Client: The target is a PIN domain nuclease from Cytophagales, part of a toxin-antitoxin system. The site is a patch of helices and adjoining loops, and the binder is an antibody Fv.

Target: MTYLLDTHTLIWALTDFEKLPINVQQILENKSNAIVVSALSFWEMSIKRSIQKLDLNGADPEDFVLAALKSDFNILPLSYELCSSFHKLSATHHKDPFDRMLIWQALRQKCSLITIDKNIRKYTSEGLQVVW

Starting design: VH: EVQLVESGGGLVQPGGSLRLSCAASGFVLKFRSMNWVRQAPGKGLEWVGQINSMVFFITTHYAESVKGRFTISRDDSKNSLYLQMNSLKTEDTAVYYCARLGTLQKSFEYWGQGTTVTVSS VL: DIVMTQTPLSLSVTPGQPASISCKSSQSLLESDGKTYLNWVLQKPGQSPQRLIYELSKRSSGVPDRFSGSGSGTDFTLKISRVEAEDVGVYYCMQAVKGITFGQGTKLEIK

Backbone model:
């Protein structure tokens, strides 16, 4: 199974692993699962740090890239095909452009999205698989 | 099923060196707080040291009695924890356990079966 | 370092009778989240240590309900309502709030 982490789950997986639900911990520790992270998450971290809305406990977003790679997570790029087709996500359950782009990536690349966010869960009507 | 299996214990002379291993299964060791705890013959439990992985930085902490002589490390490809013991003293004679600390519960969730180190002439 | 002090260090109990072990910490184990992080560890004869009680009063999986933990920020008690032969061993209180320290241990024996 291929699982895409949202930004919050990524941060906890790399800083506070035990705060994740037990089923999420088991998913991340199962070698048969492919764990993927979007380049979008690192962009979100960088933006939020620059406006002082995210404390990474002395780490930089670049440190999270290295940590993800060392944890055998695969990093998915944001291809121009993915970005330009985003307009086809017709559901508008909420406004957050980072969340909506992450949902679109999960749908197009057929990943299950690991997230606590109840608003993202509304996109199961669009065929999104959500885990928490 | 979580398992911790220690190995590498044995008889060593004072001033010698020994490396203990702890093979972990059922979890990914680098995401967890891993600790060594020892027990001298007929004595209580004594914490030796820990390796914590805040994935950016490996941090290690040691009991004052072993600081500068013992080094904790890990090999993520083998999912294994190590204790390098140098300049061994007779008071280092003990059963050595590896143990996983739950950082939210602040408790030792799992213990290995232990490996015996004897330091004598 | 937080010093953990147990009493008694040795306890001999008739089967079926209750047992009580006291532990005192040199500093409070109550954290700002409202939880008290006092642990009890049991080492049965010839075995490795095992978690018995965590977060003051929570029993580990498989631990019978005859074991109960209670206390305040610095004074703690482990109670066994009806001691059985399988309960023999050494009981340690411990904390991992600041550093990691153990009590001296209480050896429980059956008369």
């Amino acid at each position: 199974m291929t699982y895409l982490l949202d930004t919050h789950t990524l941060i906890w997986a790399l800083t506070d692993f035990e705060k994740l639900p037990i089923n999420v911990q088991q998913i991340l520790e199962n070698k048969s699962n492919a764990i993927v992270v979007s380049a979008l998450s690192f962009w979100e971290m960088s933006i939020k740090r620059s406006i002082q809305k995210l404390d990474l406990n002395g780490a930089d977003p670049e440190d999270f890239v290295l940590a993800a790679l060392k944890s055998d997570f695969n990093i998915l790029p944001l291809s121009y095909e993915l970005c330009s087709s985003f307009h086809k996500l017709s559901a508008t359950h909420h406004k957050d452009p980072f969340d909506r782009m992450l949902i679109w990536q999960a749908l197009r690349q057929k990943c299950s999205l690991i997230t606590i966010d109840k608003n993202i869960r509304k996109y199961t009507s669009e065929g999104l698989q959500v885990v928490w | 099923e979580v398992q911790l299996v220690e190995s590498g214990g044995g008889l060593v002379q004072p001033g010698g060196s020994l490396r203990l291993s702890c093979a972990a299964s059922g979890f990914v060791l680098k995401f967890r707080s891993m600790n060594w705890v020892r027990q001298a013959p007929g004595k209580g439990l004594e914490w030796v040291g820990q390796i914590n992985s805040m994935v950016f930085f490996i941090t290690t902490h040691y009991a004052e009695s072993v600081k500068g002589r013992f080094t904790i490390s890990r090999d993520d490809s083998k999912n294994s924890l190590y204790l390098q013991m140098n300049s061994l003293k007779t008071e280092d004679t003990a059963v050595y356990y590896c143990a996983r600390l739950g950082t939210l519960q602040k408790s030792f969730e799992y213990w290995g079966q232990g490996t015996t180190v004897t330091v004598s002439s | 370092d937080i010093v953990m002090t147990q009493t008694p260090l040795s306890l001999s109990v008739t089967p079926g009778q209750p047992a009580s072990i006291s532990c005192k910490s040199s500093q409070s184990l109550l954290e700002s989240d409202g939880k008290t992080y006092l642990n009890w560890v049991l080492q049965k004869p010839g075995q490795s240590p095992q978690r018995l009680i965590y977060e003051l009063s929570k029993r580990s999986s498989g631990v019978p309900d005859r074991f109960s933990g209670s206390g305040s920020g610095t004074d703690f008690t482990l109670k066994i309502s009806r001691v059985e032969a399988e309960d023999v061993g050494v009981y340690y209180c411990m904390q991992a709030v600041k550093g990691i320290t153990f009590g001296q241990g209480t050896k429980l024996e059956i008369k």

Consultant: Every structure and change in binding here is a computational prediction, with no measurement behind it. Numbering runs sequentially along each chain, without an antibody scheme. The starting contacts come from the three heavy-chain CDR loops, so residues are heavy-chain unless we call them the target's.

Client: What about heavy-chain V28I+V55I+T103A?

Consultant: V28, in CDR-H1, rests on target E29 and hydrogen-bonds to it through the backbone. V55, in CDR-H2, sits against target L14 and A67, and the backbone of T103, in CDR-H3, bonds to target E18. The mutant is less likely to bind, by the model. It has no reliable pose, so contacts cannot explain why.

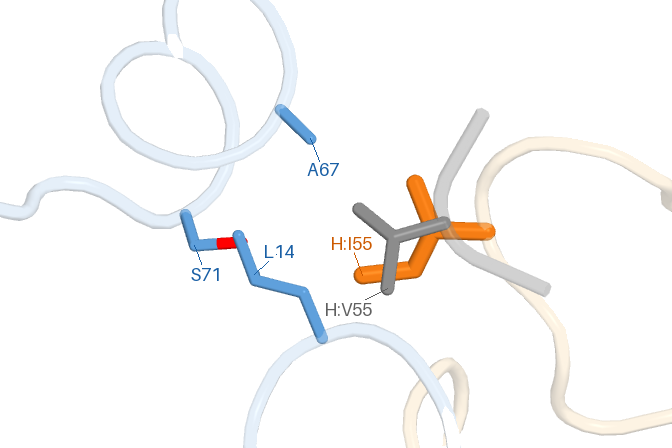
Heavy-chain V55I, with the old side chain gray, the new one orange and target L14, A67 and S71 blue. Throughout, dashed lines are the polar contacts of just the one model drawn; only those that persist from model to model count as bonds in the text.

Client: And just V55I+T103A?

Consultant: The same contacts with target L14, A67 and E18 are at stake. This pair is also expected to hurt, so the start remains the incumbent, our best so far. The pose is again uncertain, but evidently a loss does not require V28I.

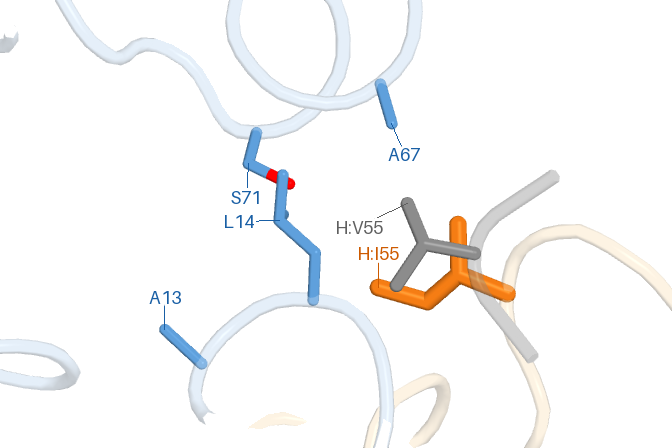
Heavy-chain V55I beside target A13, L14, A67 and S71.

Client: How does F56V+F57Q+L104K fare?

Consultant: In CDR-H2, F56 covers target T15, A59, D63, F64 and A67, while F57 has no stable partner. L104 lies against target E18 and K19. This is expected to be a far stronger binder and becomes the incumbent. V56 meets target L14 and F64 and forms a backbone-to-backbone hydrogen bond with that leucine. Q57 grazes target N57, K104's backbone bonds to target E18, and R32 gains a salt bridge to the same glutamate. Perhaps valine lets the loop settle closer while lysine suits the acidic surroundings, but their contributions cannot be separated.

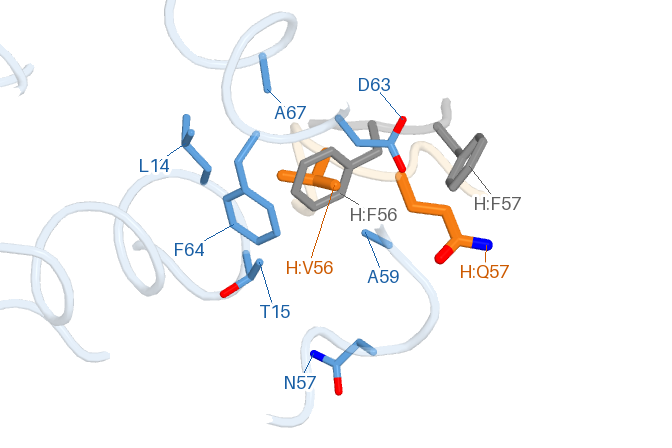
Heavy-chain F56V+F57Q among target L14, T15, N57, A59, D63, F64 and A67.

Client: What happens with F31Y+V56G+T103V?

Consultant: F31 leans on target F17, V56 holds target L14 and F64, and T103 bonds to target E18. By the model, binding is far less likely. Y31 keeps target F17 and adds target E29, and V103 keeps the backbone bond. G56, however, only brushes target N57 and A59. Losing valine's packing and loosening the loop is a plausible cause, even though V55 now reaches target F64.

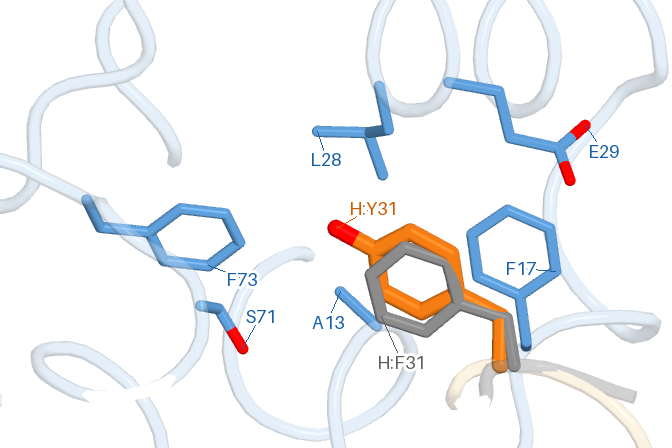
Heavy-chain F31Y with target A13, F17, L28, E29, S71 and F73.

Client: And V28K+V55L+T103H?

Consultant: V28 engages target E29 and T103 target E18, while V55 has packing and a backbone bond with target L14. The expectation is a weaker binder. Yet those contacts survive, L55 adds target F64 and A67, K30 forms a salt bridge with target D72, and F31 reaches target F73. The contacts do not account for the decline.

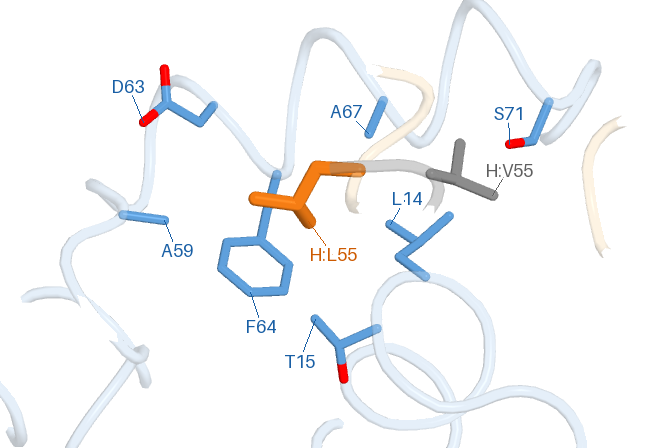
Heavy-chain V55L near target L14, T15, F64 and A67.

Client: What does V55L+G102S do?

Consultant: V55 sits on target L14, and G102, in CDR-H3, scarcely reaches target E18. The pair is expected to help, and both mutations carry forward. L55 keeps valine's contacts, while S102 hydrogen-bonds to target E18. F31 gains target E29 and V56 gains target A59 and D63, though R32 loses its bridge to target E18. A small hydroxyl suits a carboxylate and may explain the gain, but neither mutation appears alone.

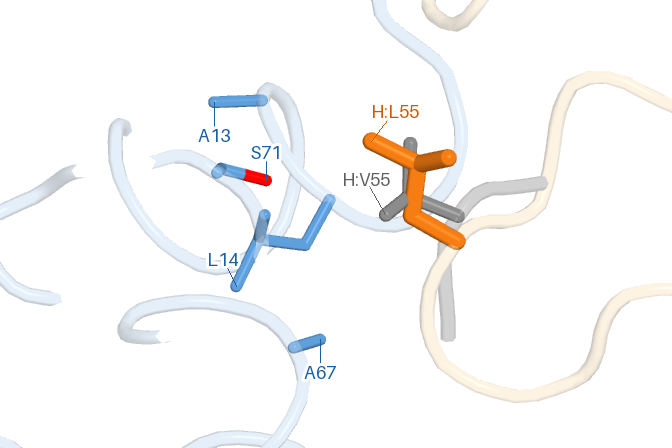
Heavy-chain V55L beside target A13, L14, A67 and S71.

Client: How about F27N+M54S?

Consultant: F27 skims target E29, and M54 rests on target T15. This mutant is less likely to bind than the new incumbent, by the model. N27 stays marginal, and S54 only grazes target L14 and T15. K30 gains bonds to target S71 and D72, and V56 trades target A59 for target L14. Serine may be too short to cover target T15, or F27 may support its own loop.

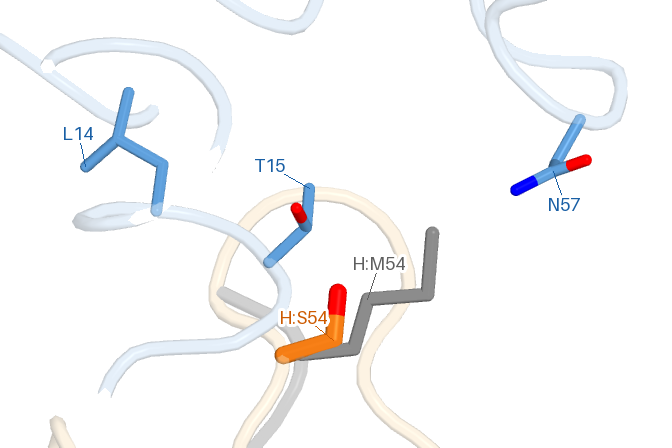
Heavy-chain M54S with target L14, T15 and N57.

Client: What of F31V+L55V+S102K?

Consultant: F31 lies against target F17 and E29, L55 holds target L14, and S102 bonds to target E18. These mutations are expected to hurt badly. No dependable pose emerges, so blaming the lost ring or hydroxyl is conjecture.

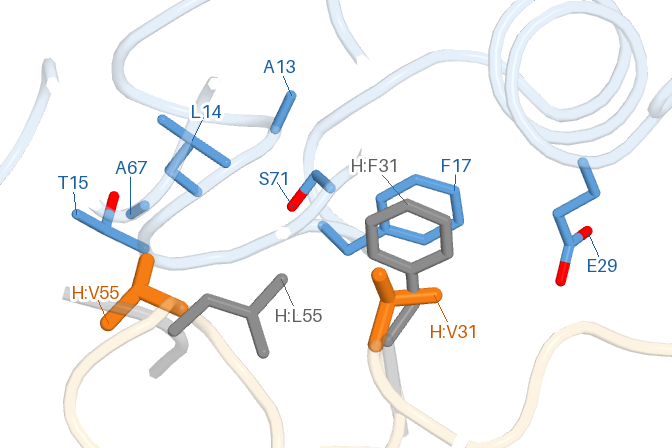
Heavy-chain F31V+L55V laid onto the earlier design's pose, near target L14, F17, E29 and A67.

Client: And V28Y+L55W+T103K?

Consultant: V28 contacts target E29 and L55 target L14, while T103 now bonds to target E18 through its side chain as well as its backbone. A much weaker binder is expected. Y28 adds target K31, but W55 leaves target L14 for target T15, and K103 keeps only the backbone bond. M54 and V56 both lose target T15. Tryptophan's bulk may be displacing CDR-H2.

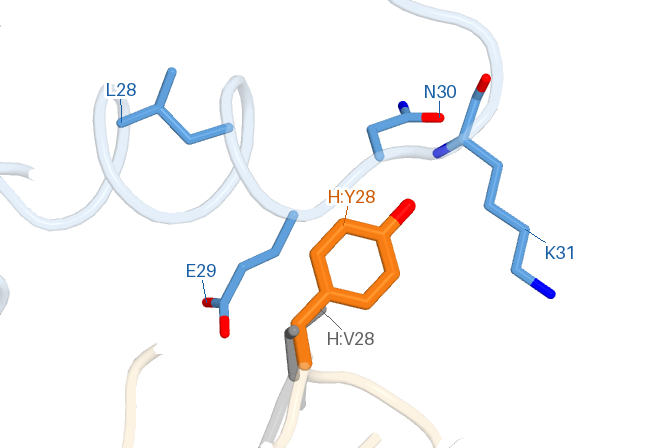
Heavy-chain V28Y beside target L28, E29, N30 and K31.

Client: Where does V56P+S102N+K104R stand?

Consultant: V56 bonds to the backbone of target L14 and nestles among target T15, A59, D63 and F64. S102 and K104 both engage target E18. The model makes this mutant far less likely to bind. P56 touches just target N57 and A59. R104 stays on target E18 and R32 regains its bridge there, but N102 hardly reaches it and T103 loses its backbone bond. Proline has no amide hydrogen and restricts the backbone, which could explain the missing bond to target L14.

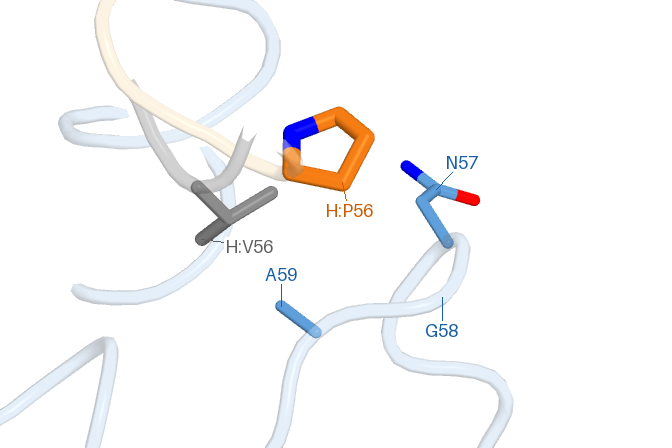
Heavy-chain V56P with target N57, G58 and A59, the old binder laid onto the new pose.

Client: What about V28T+K30R?

Consultant: V28 holds target E29, while K30 bonds to the backbone of target K70 and touches target S71. Predicted binding is essentially unchanged, so the incumbent stays. T28, similar in shape to valine, keeps its contacts. R30 loses the bond but stays on target S71, which F31 now touches too. These conservative changes seem tolerated together.

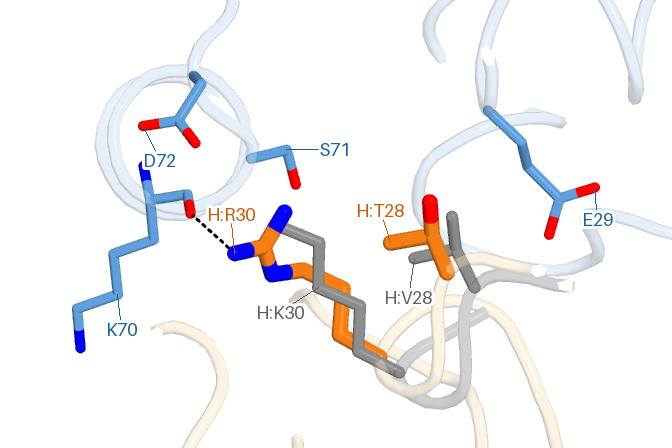
Heavy-chain V28T+K30R near target E29, K70, S71 and D72.

Client: And R32H+T103V?

Consultant: R32 lies against target F17, hydrogen-bonds to target Q25 and forms a salt bridge with target E29. T103 bonds to target E18. The pair is expected to hurt greatly. The pose shifts, and H32 keeps target F17 but loses target Q25, with only a hydrogen bond replacing the bridge. V103 retains just its backbone bond. Histidine probably lacks the necessary reach and charge, though threonine's missing hydroxyl may contribute.

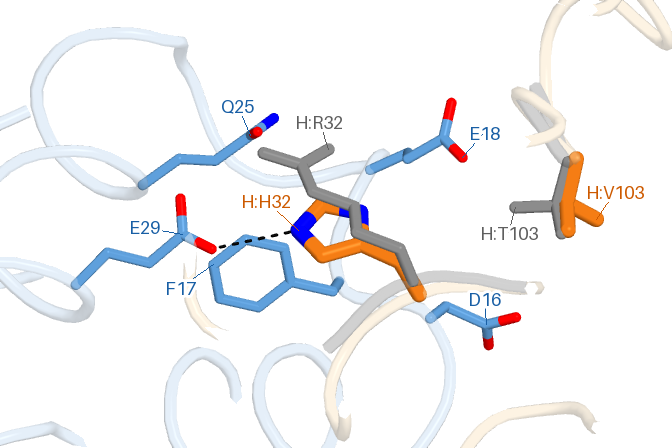
Heavy-chain R32H+T103V with target D16, F17, E18, Q25 and E29.

Client: How does F31P+L55N+S102H compare?

Consultant: F31 covers target F17 and E29, L55 meets target L14, and S102 bonds to target E18. Binding is much less likely, by the model. With no trustworthy pose, I can only suggest that removing two hydrophobic side chains and enlarging the serine spoils the fit.

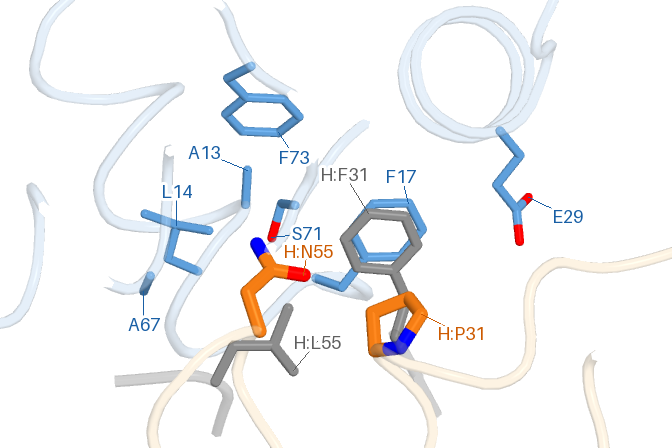
Heavy-chain F31P+L55N laid onto the earlier design's pose, near target L14, F17, E29 and F73.

Client: What comes of F27L+F31T+L101D?

Consultant: F27 and L101 only brush target E29 and E18 respectively, while F31 rests on target F17 and E29. This is expected to be a far weaker binder. Its placement is unresolved, but losing the ring at 31 and putting an acid near target E18 are both reasonable suspects.

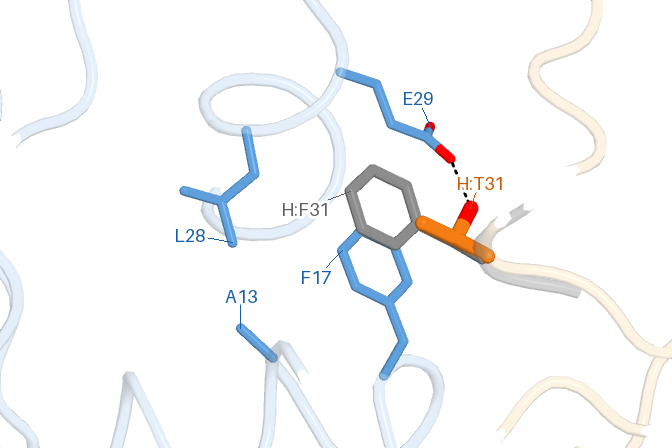
Heavy-chain F31T beside target A13, F17, L28 and E29.

Client: And K30R+N52S+M54N?

Consultant: K30 contacts target K70 and S71, N52 has no lasting target contact, and M54 sits on target T15. The mutant is more likely to bind, by the model, and becomes the incumbent. R30 bonds to the backbone of target S71, N54 keeps target T15, and S52 still has no steady partner. V56 gains target L14, and Q57 takes over its contact with target A59. Since K30R makes little difference alongside V28T, a subtle adjustment of CDR-H2 may be responsible, though nothing isolates it.

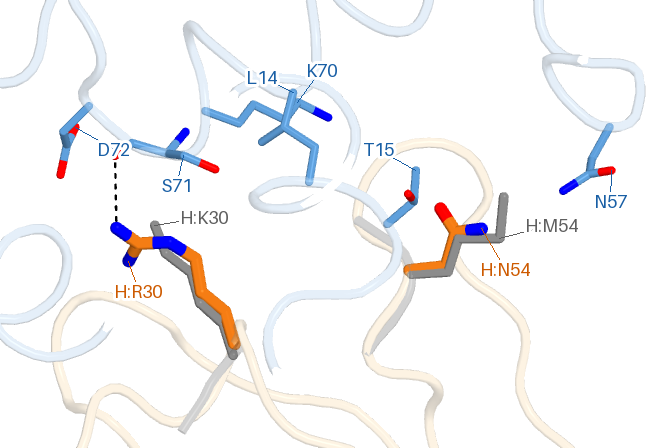
Heavy-chain K30R+M54N with target L14, T15, N57, K70, S71 and D72.

Client: Which design is best overall?

Consultant: That one, carrying heavy-chain K30R+N52S+M54N+V55L+F56V+F57Q+G102S+L104K with the light-chain sequence unchanged. It is expected to be a far stronger binder than the start, and its interface is predicted with confidence.

Final design: VH: EVQLVESGGGLVQPGGSLRLSCAASGFVLRFRSMNWVRQAPGKGLEWVGQISSNLVQITTHYAESVKGRFTISRDDSKNSLYLQMNSLKTEDTAVYYCARLSTKQKSFEYWGQGTTVTVSS VL: DIVMTQTPLSLSVTPGQPASISCKSSQSLLESDGKTYLNWVLQKPGQSPQRLIYELSKRSSGVPDRFSGSGSGTDFTLKISRVEAEDVGVYYCMQAVKGITFGQGTKLEIK

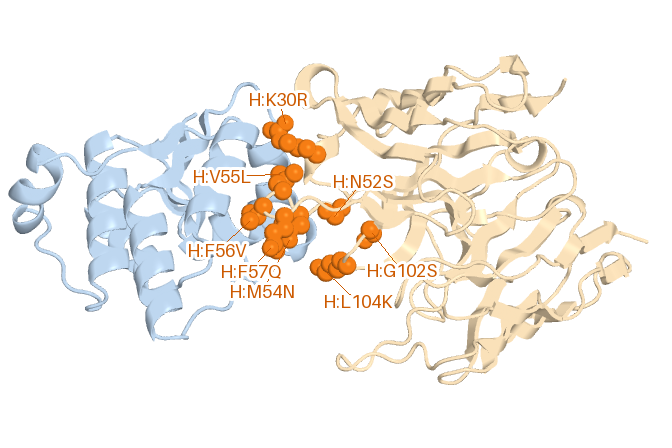
The whole final complex, with the target pale blue, the binder pale orange and side chains that differ from the start as orange spheres.

Client: So what does this target want from a binder?

Consultant: The predictions favor snug hydrophobic packing around target L14, F17 and F64, with polar partners for target E18 and E29. Because the mutations come in groups, each positional preference is an inference.

In heavy-chain CDR-H1, they favor F31 against target F17 and the long, positive R32 reaching target Q25 and E29. Position 28 accepts valine or threonine, and 30 lysine or arginine. In CDR-H2, they favor moderately sized aliphatic residues, L55 and V56, with a backbone bond to target L14, and enough side chain at 54 to meet target T15. In CDR-H3, they favor the small hydroxyl-bearing S102 and T103, plus K104, around target E18.

They disfavor combinations that remove the ring at 31, shorten R32, replace T103, put tryptophan at 55 or glycine or proline at 56, enlarge S102, or bring an acid near target E18. Extra contacts alone do not make a stronger predicted binder.